The target is an antibiotic biosynthesis monooxygenase from Acidimicrobiia, or possibly one domain of it: MAESIIVTGVIDIDPDQREAAIAATHTVMEATRAEDGCELYVFSADTADQGRFYVSEQWRDQAAMDAHMASPHLAAFMGAMGEFGVKSASLTKWTGATAEKLM

The starting design is an 80-residue minibinder: QEAKKKRQEKKKAKVIERFEELFEEALKKFKKAMKKVKKSKGSKKTKKKKLKKVAQKGIRNLIFLILMLLMMLLYFDNQQ

The binder lays two helices against a mostly helical stretch of the target, from Q62 to V86. This surface is rich in methionine, alanine and glycine, with the acidic D66 and E83 toward either end. Every structure and outcome here is computed, and none has been checked by experiment. Each step makes one edit to the best design so far and is compared with it.

Q: Does F19M, in the binder's first helix, push predicted affinity up or down?

A: Down. F19 rests against the target's M78, while methionine makes no lasting contact from this position. The binder's M72 picks up M78, but its K11 and F76 lose touch with the target's D66. A rigid ring probably fills this space better than a flexible chain, so we keep F19.

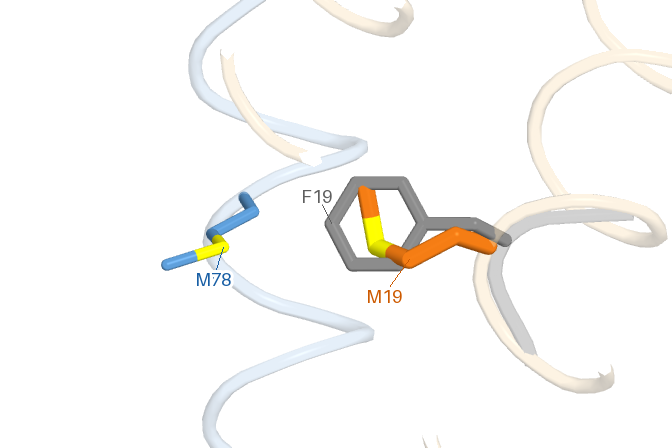
F19M beside the target's M78, with the old side chain in gray, the new one in orange and target residues in blue. Throughout, dashed lines are the polar contacts of just the one model drawn; the discussion ignores those that don't recur across predictions.

Q: Any predicted binding penalty from K11L, earlier in the same helix?

A: None; it's a bonus. Leucine touches the same target residues as lysine, D66 and A70. The lysine forms no salt bridge with D66, so a nonpolar side chain may do the same job without confining a charge. The binder's R7 also gains a hydrogen bond to the backbone of the target's A63. K11L joins the best design so far.

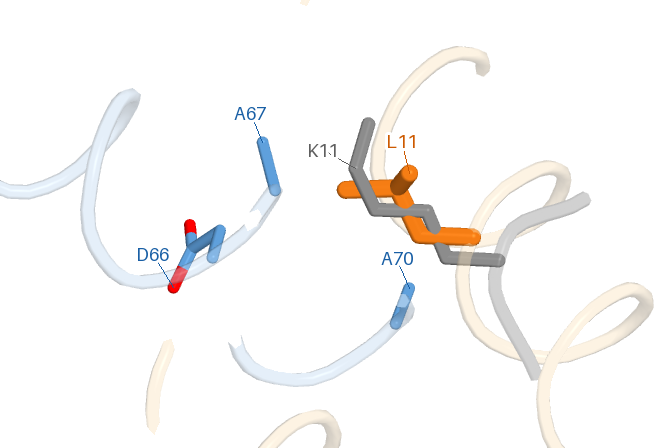
K11L with the target's D66, A67 and A70.

Q: Would F76N, in the second helix, help or hurt the modelled interaction?

A: Hurt, and badly. F76 lies against the target's D66 and M69, and with asparagine there the binder can no longer be placed with confidence. That leaves no new contacts to read, but a small polar side chain is probably a poor substitute for a ring covering methionine. F76 stays.

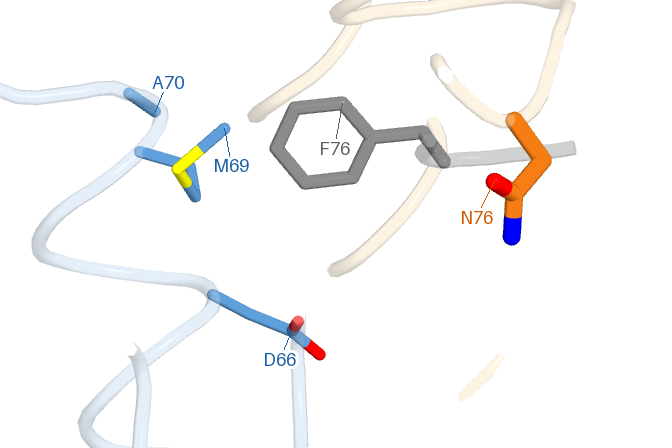
F76N laid onto the earlier design's pose, near the target's D66, M69 and A70.

Q: What's your guess for F64H, also in the second helix: predicted affinity up or down?

A: Neither direction, it seems. F64 covers the target's M81, G82 and V86. Histidine gives up V86, reaches G79 and hydrogen-bonds to the backbone of M78 and G82. Glycine leaves the backbone accessible, which may suit a flat ring of either kind. Elsewhere, the binder's R18 loses its hydrogen bond to the target's A70. With no net gain, we keep F64.

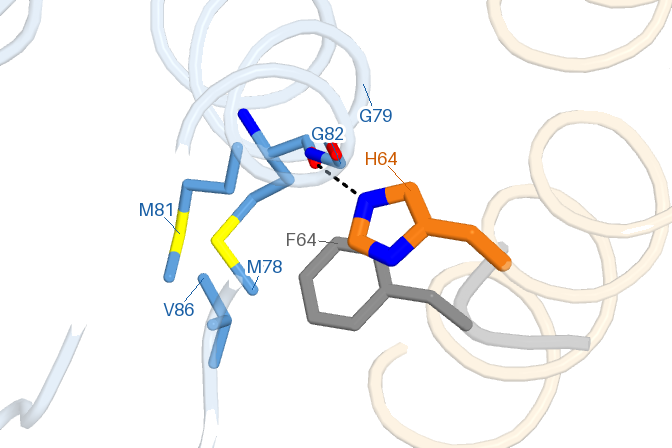
F64H among the target's M78, G79, M81, G82 and V86.

Q: Is a binding penalty expected from Y75I, late in the second helix?

A: None, and no bonus either. Y75 hydrogen-bonds to the target's Q62 and D66 and touches M65 and M69. Isoleucine holds only M69, though the binder's K14, V15 and M72 find new contacts. Those may compensate, or the tyrosine's hydrogen bonds may be worth less than they look. Y75 stays.

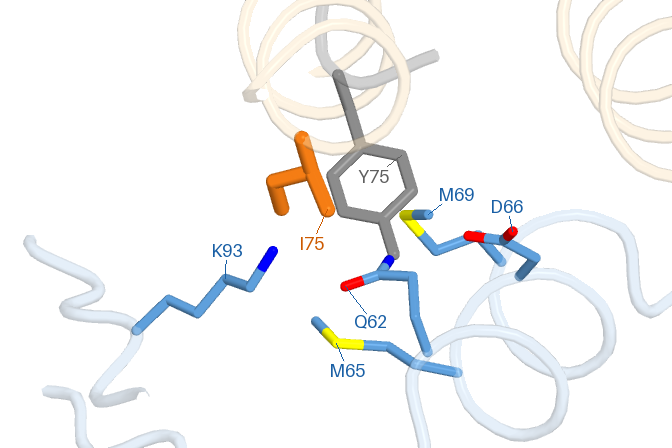
Y75I with the target's Q62, M65, D66, M69 and K93.

Q: Does V15I, in the first helix, help or hurt predicted binding?

A: Hurt. Valine and isoleucine both sit against the target's A70, so the contacts don't explain the loss. The fit may be too close for an extra carbon, and we keep V15.

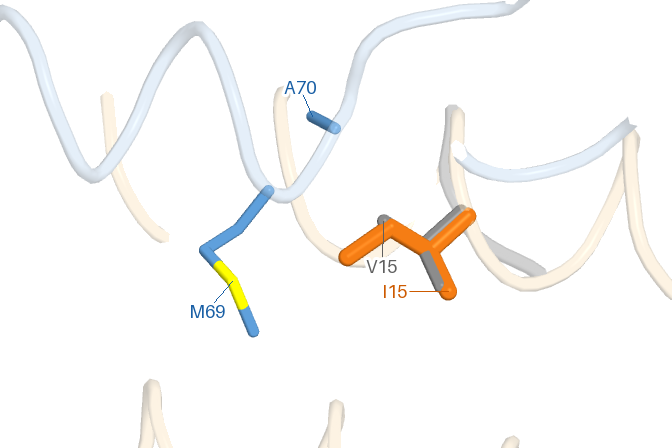
V15I next to the target's M69 and A70.

Q: Which way does K10E, in the first helix, move computed affinity?

A: Neither way, it seems. The edit reverses a charge, but neither side chain stays in contact with the target, which probably explains the indifference. The binder's R7 sits less closely against the target's A63, at no evident cost. We leave K10 alone.

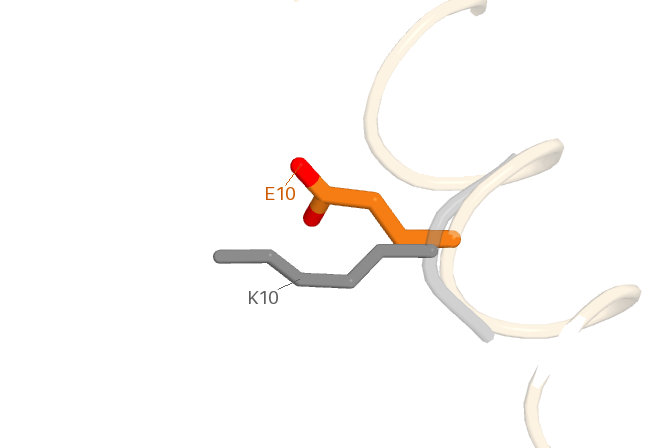
K10E, with no target residue close enough to draw.

Q: Does F64M, in the second helix, carry a predicted binding penalty?

A: Yes, a penalty. Methionine keeps the target's G82 but lets go of M81 and V86. The binder's M68 takes over M81, while its R18 loses the hydrogen bond to the target's A70. That bond also goes with F64H, which holds level, so the likelier cause is the loss of a flat ring over this shallow patch. F64 stays.

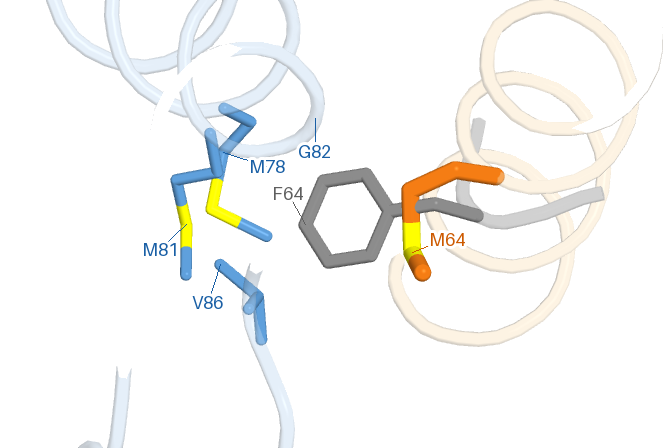
F64M with the target's M78, M81, G82 and V86.

Q: Would R18N, in the first helix, help or hurt the predicted interaction?

A: Help. Asparagine keeps arginine's hydrogen bond to the backbone of the target's A70, along with its contacts to P72 and A75. It drops S71, and the binder's M68 slips off the target's M78. New contacts therefore don't account for the gain, but a short, neutral side chain may make the same bond with less flexibility to give up. R18N is carried forward alongside K11L.

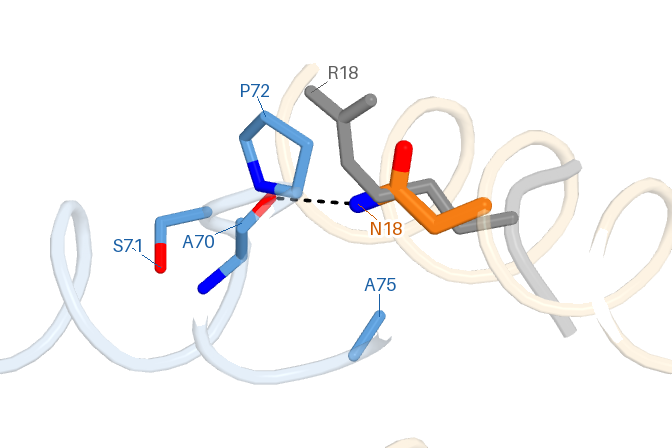
R18N beside the target's A70, S71, P72 and A75.

Q: How about K50L, in the second helix: does modelled affinity rise or fall?

A: Neither, apparently. Position 50 has no lasting contact with the target as lysine or as leucine. The same swap pays off at position 11, but here the leucine has no target surface to cover. We keep K50.

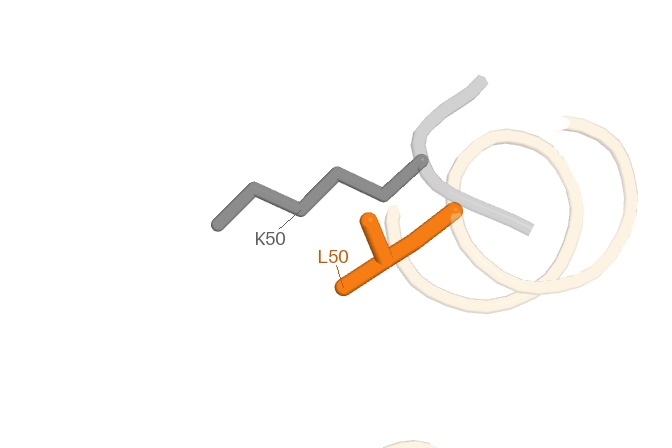
K50L, with no target residue near enough to show.

Q: Any computed cost to binding from E20A, in the first helix?

A: None, and no bonus either. Alanine generally favors a helix, but neither it nor the glutamate engages the target, and the interface contacts are unchanged. E20 stays.

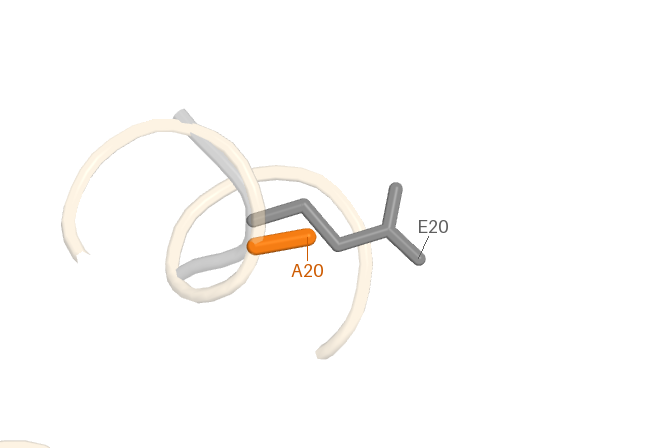
E20A, with no target residue within drawing range.

Q: Is L22S, further along that helix, expected to help or hurt binding?

A: Neither, really. L22 leans on the target's A75 and G79, whereas serine hydrogen-bonds to the backbone of A75. The binder's N18 adds a bond to the backbone of the target's S71, and its M68 regains M78. Polar contacts appear to offset the lost nonpolar cover, and we keep L22.

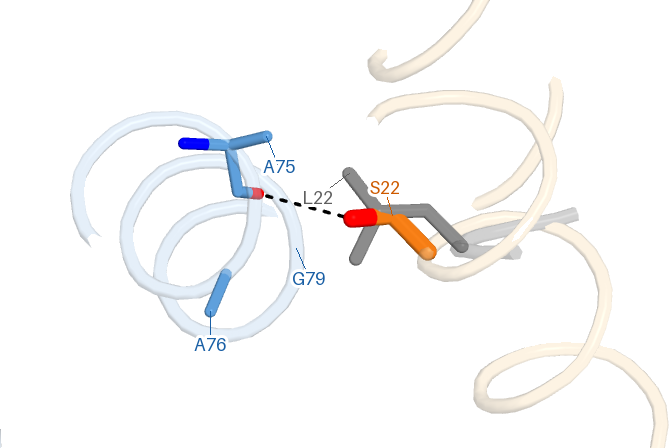
L22S facing the target's A75, A76 and G79.

Q: Would you expect Y75F, in the second helix, to send predicted affinity up or down?

A: Neither direction, it seems. Removing the hydroxyl ends the side chain's hydrogen bonds to the target's Q62 and D66. Phenylalanine keeps M65 and M69, reaches V7 and K93, and uses its own backbone to bond with Q62 and K93. As with isoleucine, contacts rearrange around an unchanged result, suggesting that the hydroxyl is dispensable. Y75 stays.

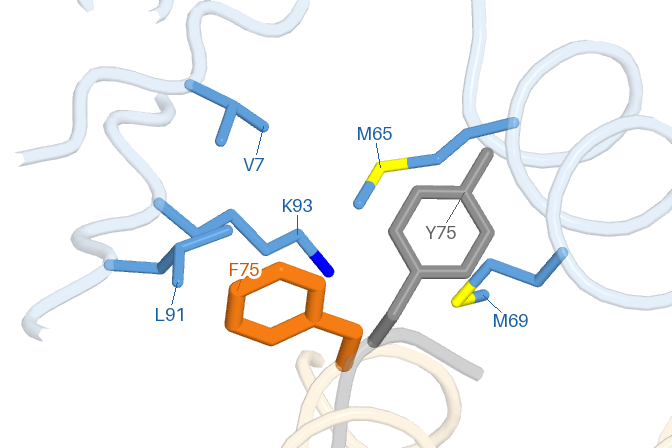
Y75F near the target's V7, M65, M69, L91 and K93, with the old binder laid onto the new pose.

Q: Any modelled binding penalty from M72W, in the same helix?

A: Yes, a penalty. M72 touches the target's M69 and M78. Tryptophan keeps both, adds L74 and hydrogen-bonds to the backbone of M69, but the binder's F19 loses M78. The bulky ring may crowd its neighbor out, a reminder that extra contacts at one position need not improve the whole. We keep M72.

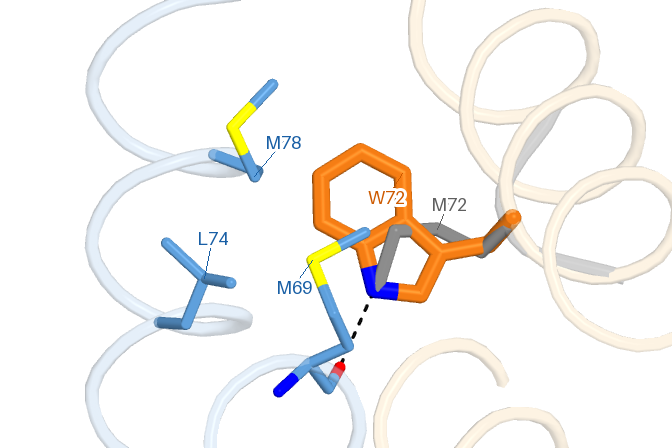
M72W with the target's M69, L74 and M78.

Q: Does Q79G, in the binder's tail, help or hurt the computed interaction?

A: Neither, really. Q79 hydrogen-bonds to the target's Q62, and glycine makes no lasting contact. The binder's M68 regains the target's M78. A bond from a loose end, competing with water, probably contributes little. Q79 stays.

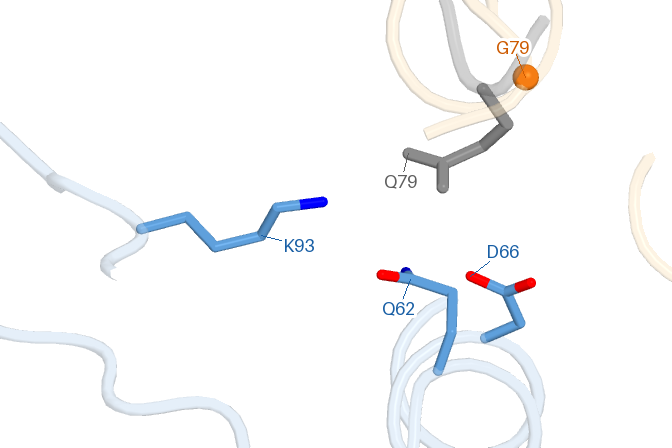
Q79G near the target's Q62, D66 and K93.

Q: What do you make of F19Y, in the first helix: predicted affinity up or down?

A: Up. Tyrosine keeps the ring against the target's M78 and extends to A75. The binder's M68 also returns to M78 as its M72 leaves. No hydrogen bond to the target appears, so the gain may come from a better fit. Together with F19M, this suggests the position prefers an aromatic ring. F19Y joins the best design so far.

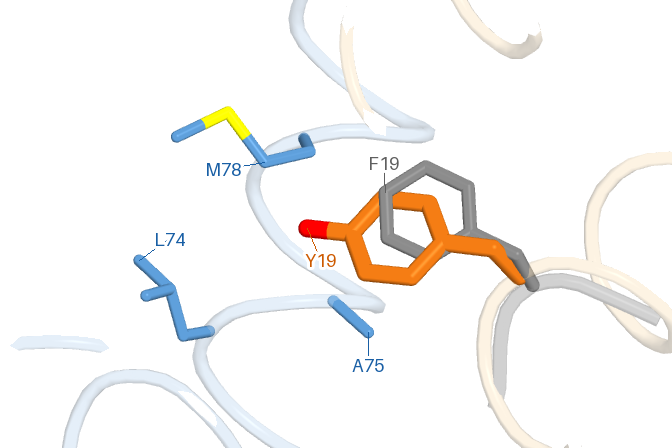
F19Y beside the target's L74, A75 and M78.

Q: Is there a predicted binding penalty for Q8F, early in the first helix?

A: Yes, there is. Q8 hydrogen-bonds to the target's D66, which phenylalanine only grazes. The ring cannot donate that bond and finds no nonpolar surface in exchange, which likely explains the loss. We keep Q8.

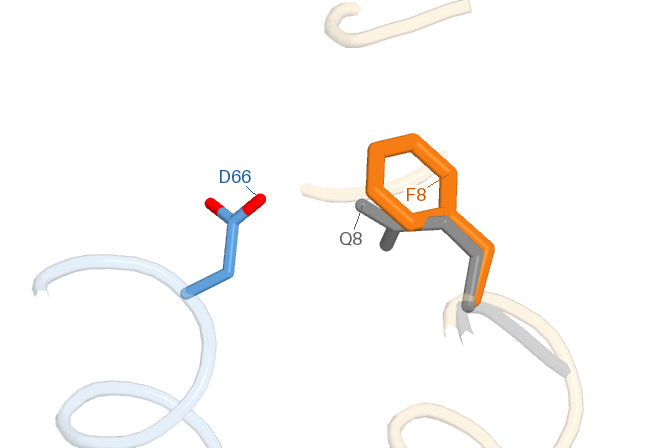
Q8F next to the target's D66.

Q: Would F76Y, in the second helix, help or hurt predicted binding?

A: Neither, really. Tyrosine preserves the contacts with the target's D66 and M69 and adds hydrogen bonds to the backbone of D66 and A70. These may only repay the cost of taking the hydroxyl out of water. Set beside F76N, the result suggests that the ring is what matters. F76 stays.

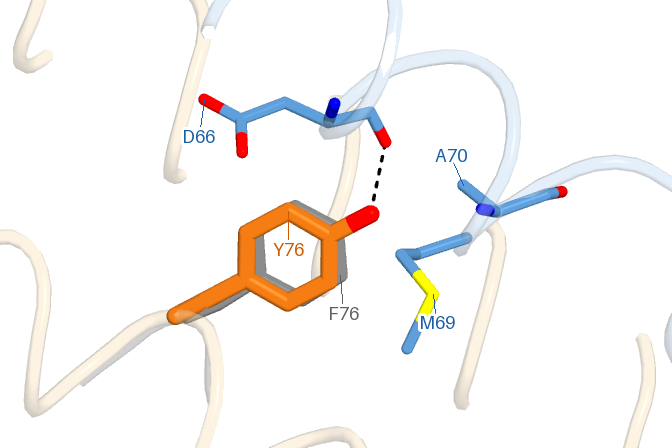
F76Y with the target's D66, M69 and A70.

The best design overall carries K11L, R18N and F19Y. It has a confidently modelled interface and is predicted to bind far better than the start: QEAKKKRQEKLKAKVIENYEELFEEALKKFKKAMKKVKKSKGSKKTKKKKLKKVAQKGIRNLIFLILMLLMMLLYFDNQQ

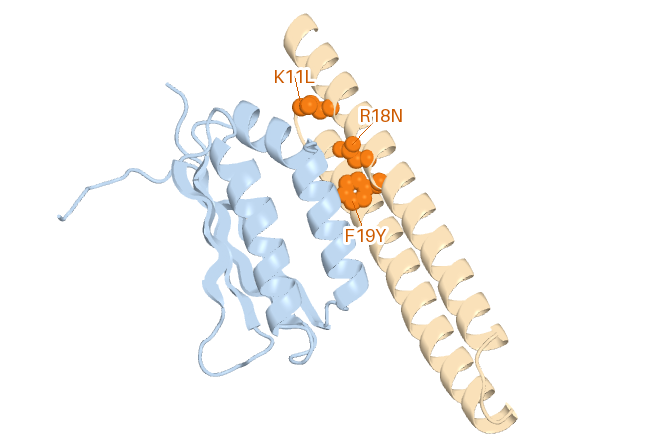
The final complex, with the target in pale blue, the binder in pale orange and the side chains that differ from the start as orange spheres.

So what does this target want? The predictions favor rings over its methionines and glycines: phenylalanine or tyrosine at binder position 76 against the target's M69, tyrosine at 19 against A75 and M78, and phenylalanine or histidine at 64 over M81 and G82. Around the target's A70, they favor leucine at binder position 11, valine at 15 and asparagine bonding to the target backbone from 18. They also favor keeping the binder's Q8 as a hydrogen-bond partner for the target's D66, and methionine at binder position 72.

Binder positions 22, 75 and 79 tolerate the changes tried, as do 10, 20 and 50 away from the interface. The salt bridge from the binder's K29 to the target's E83 is present in the final design but goes untested. The edits to avoid, according to the predictions, are methionine for the rings at 19 and 64, extra bulk at 15 and 72, a nonpolar ring at 8 and, above all, a small polar side chain such as asparagine at 76.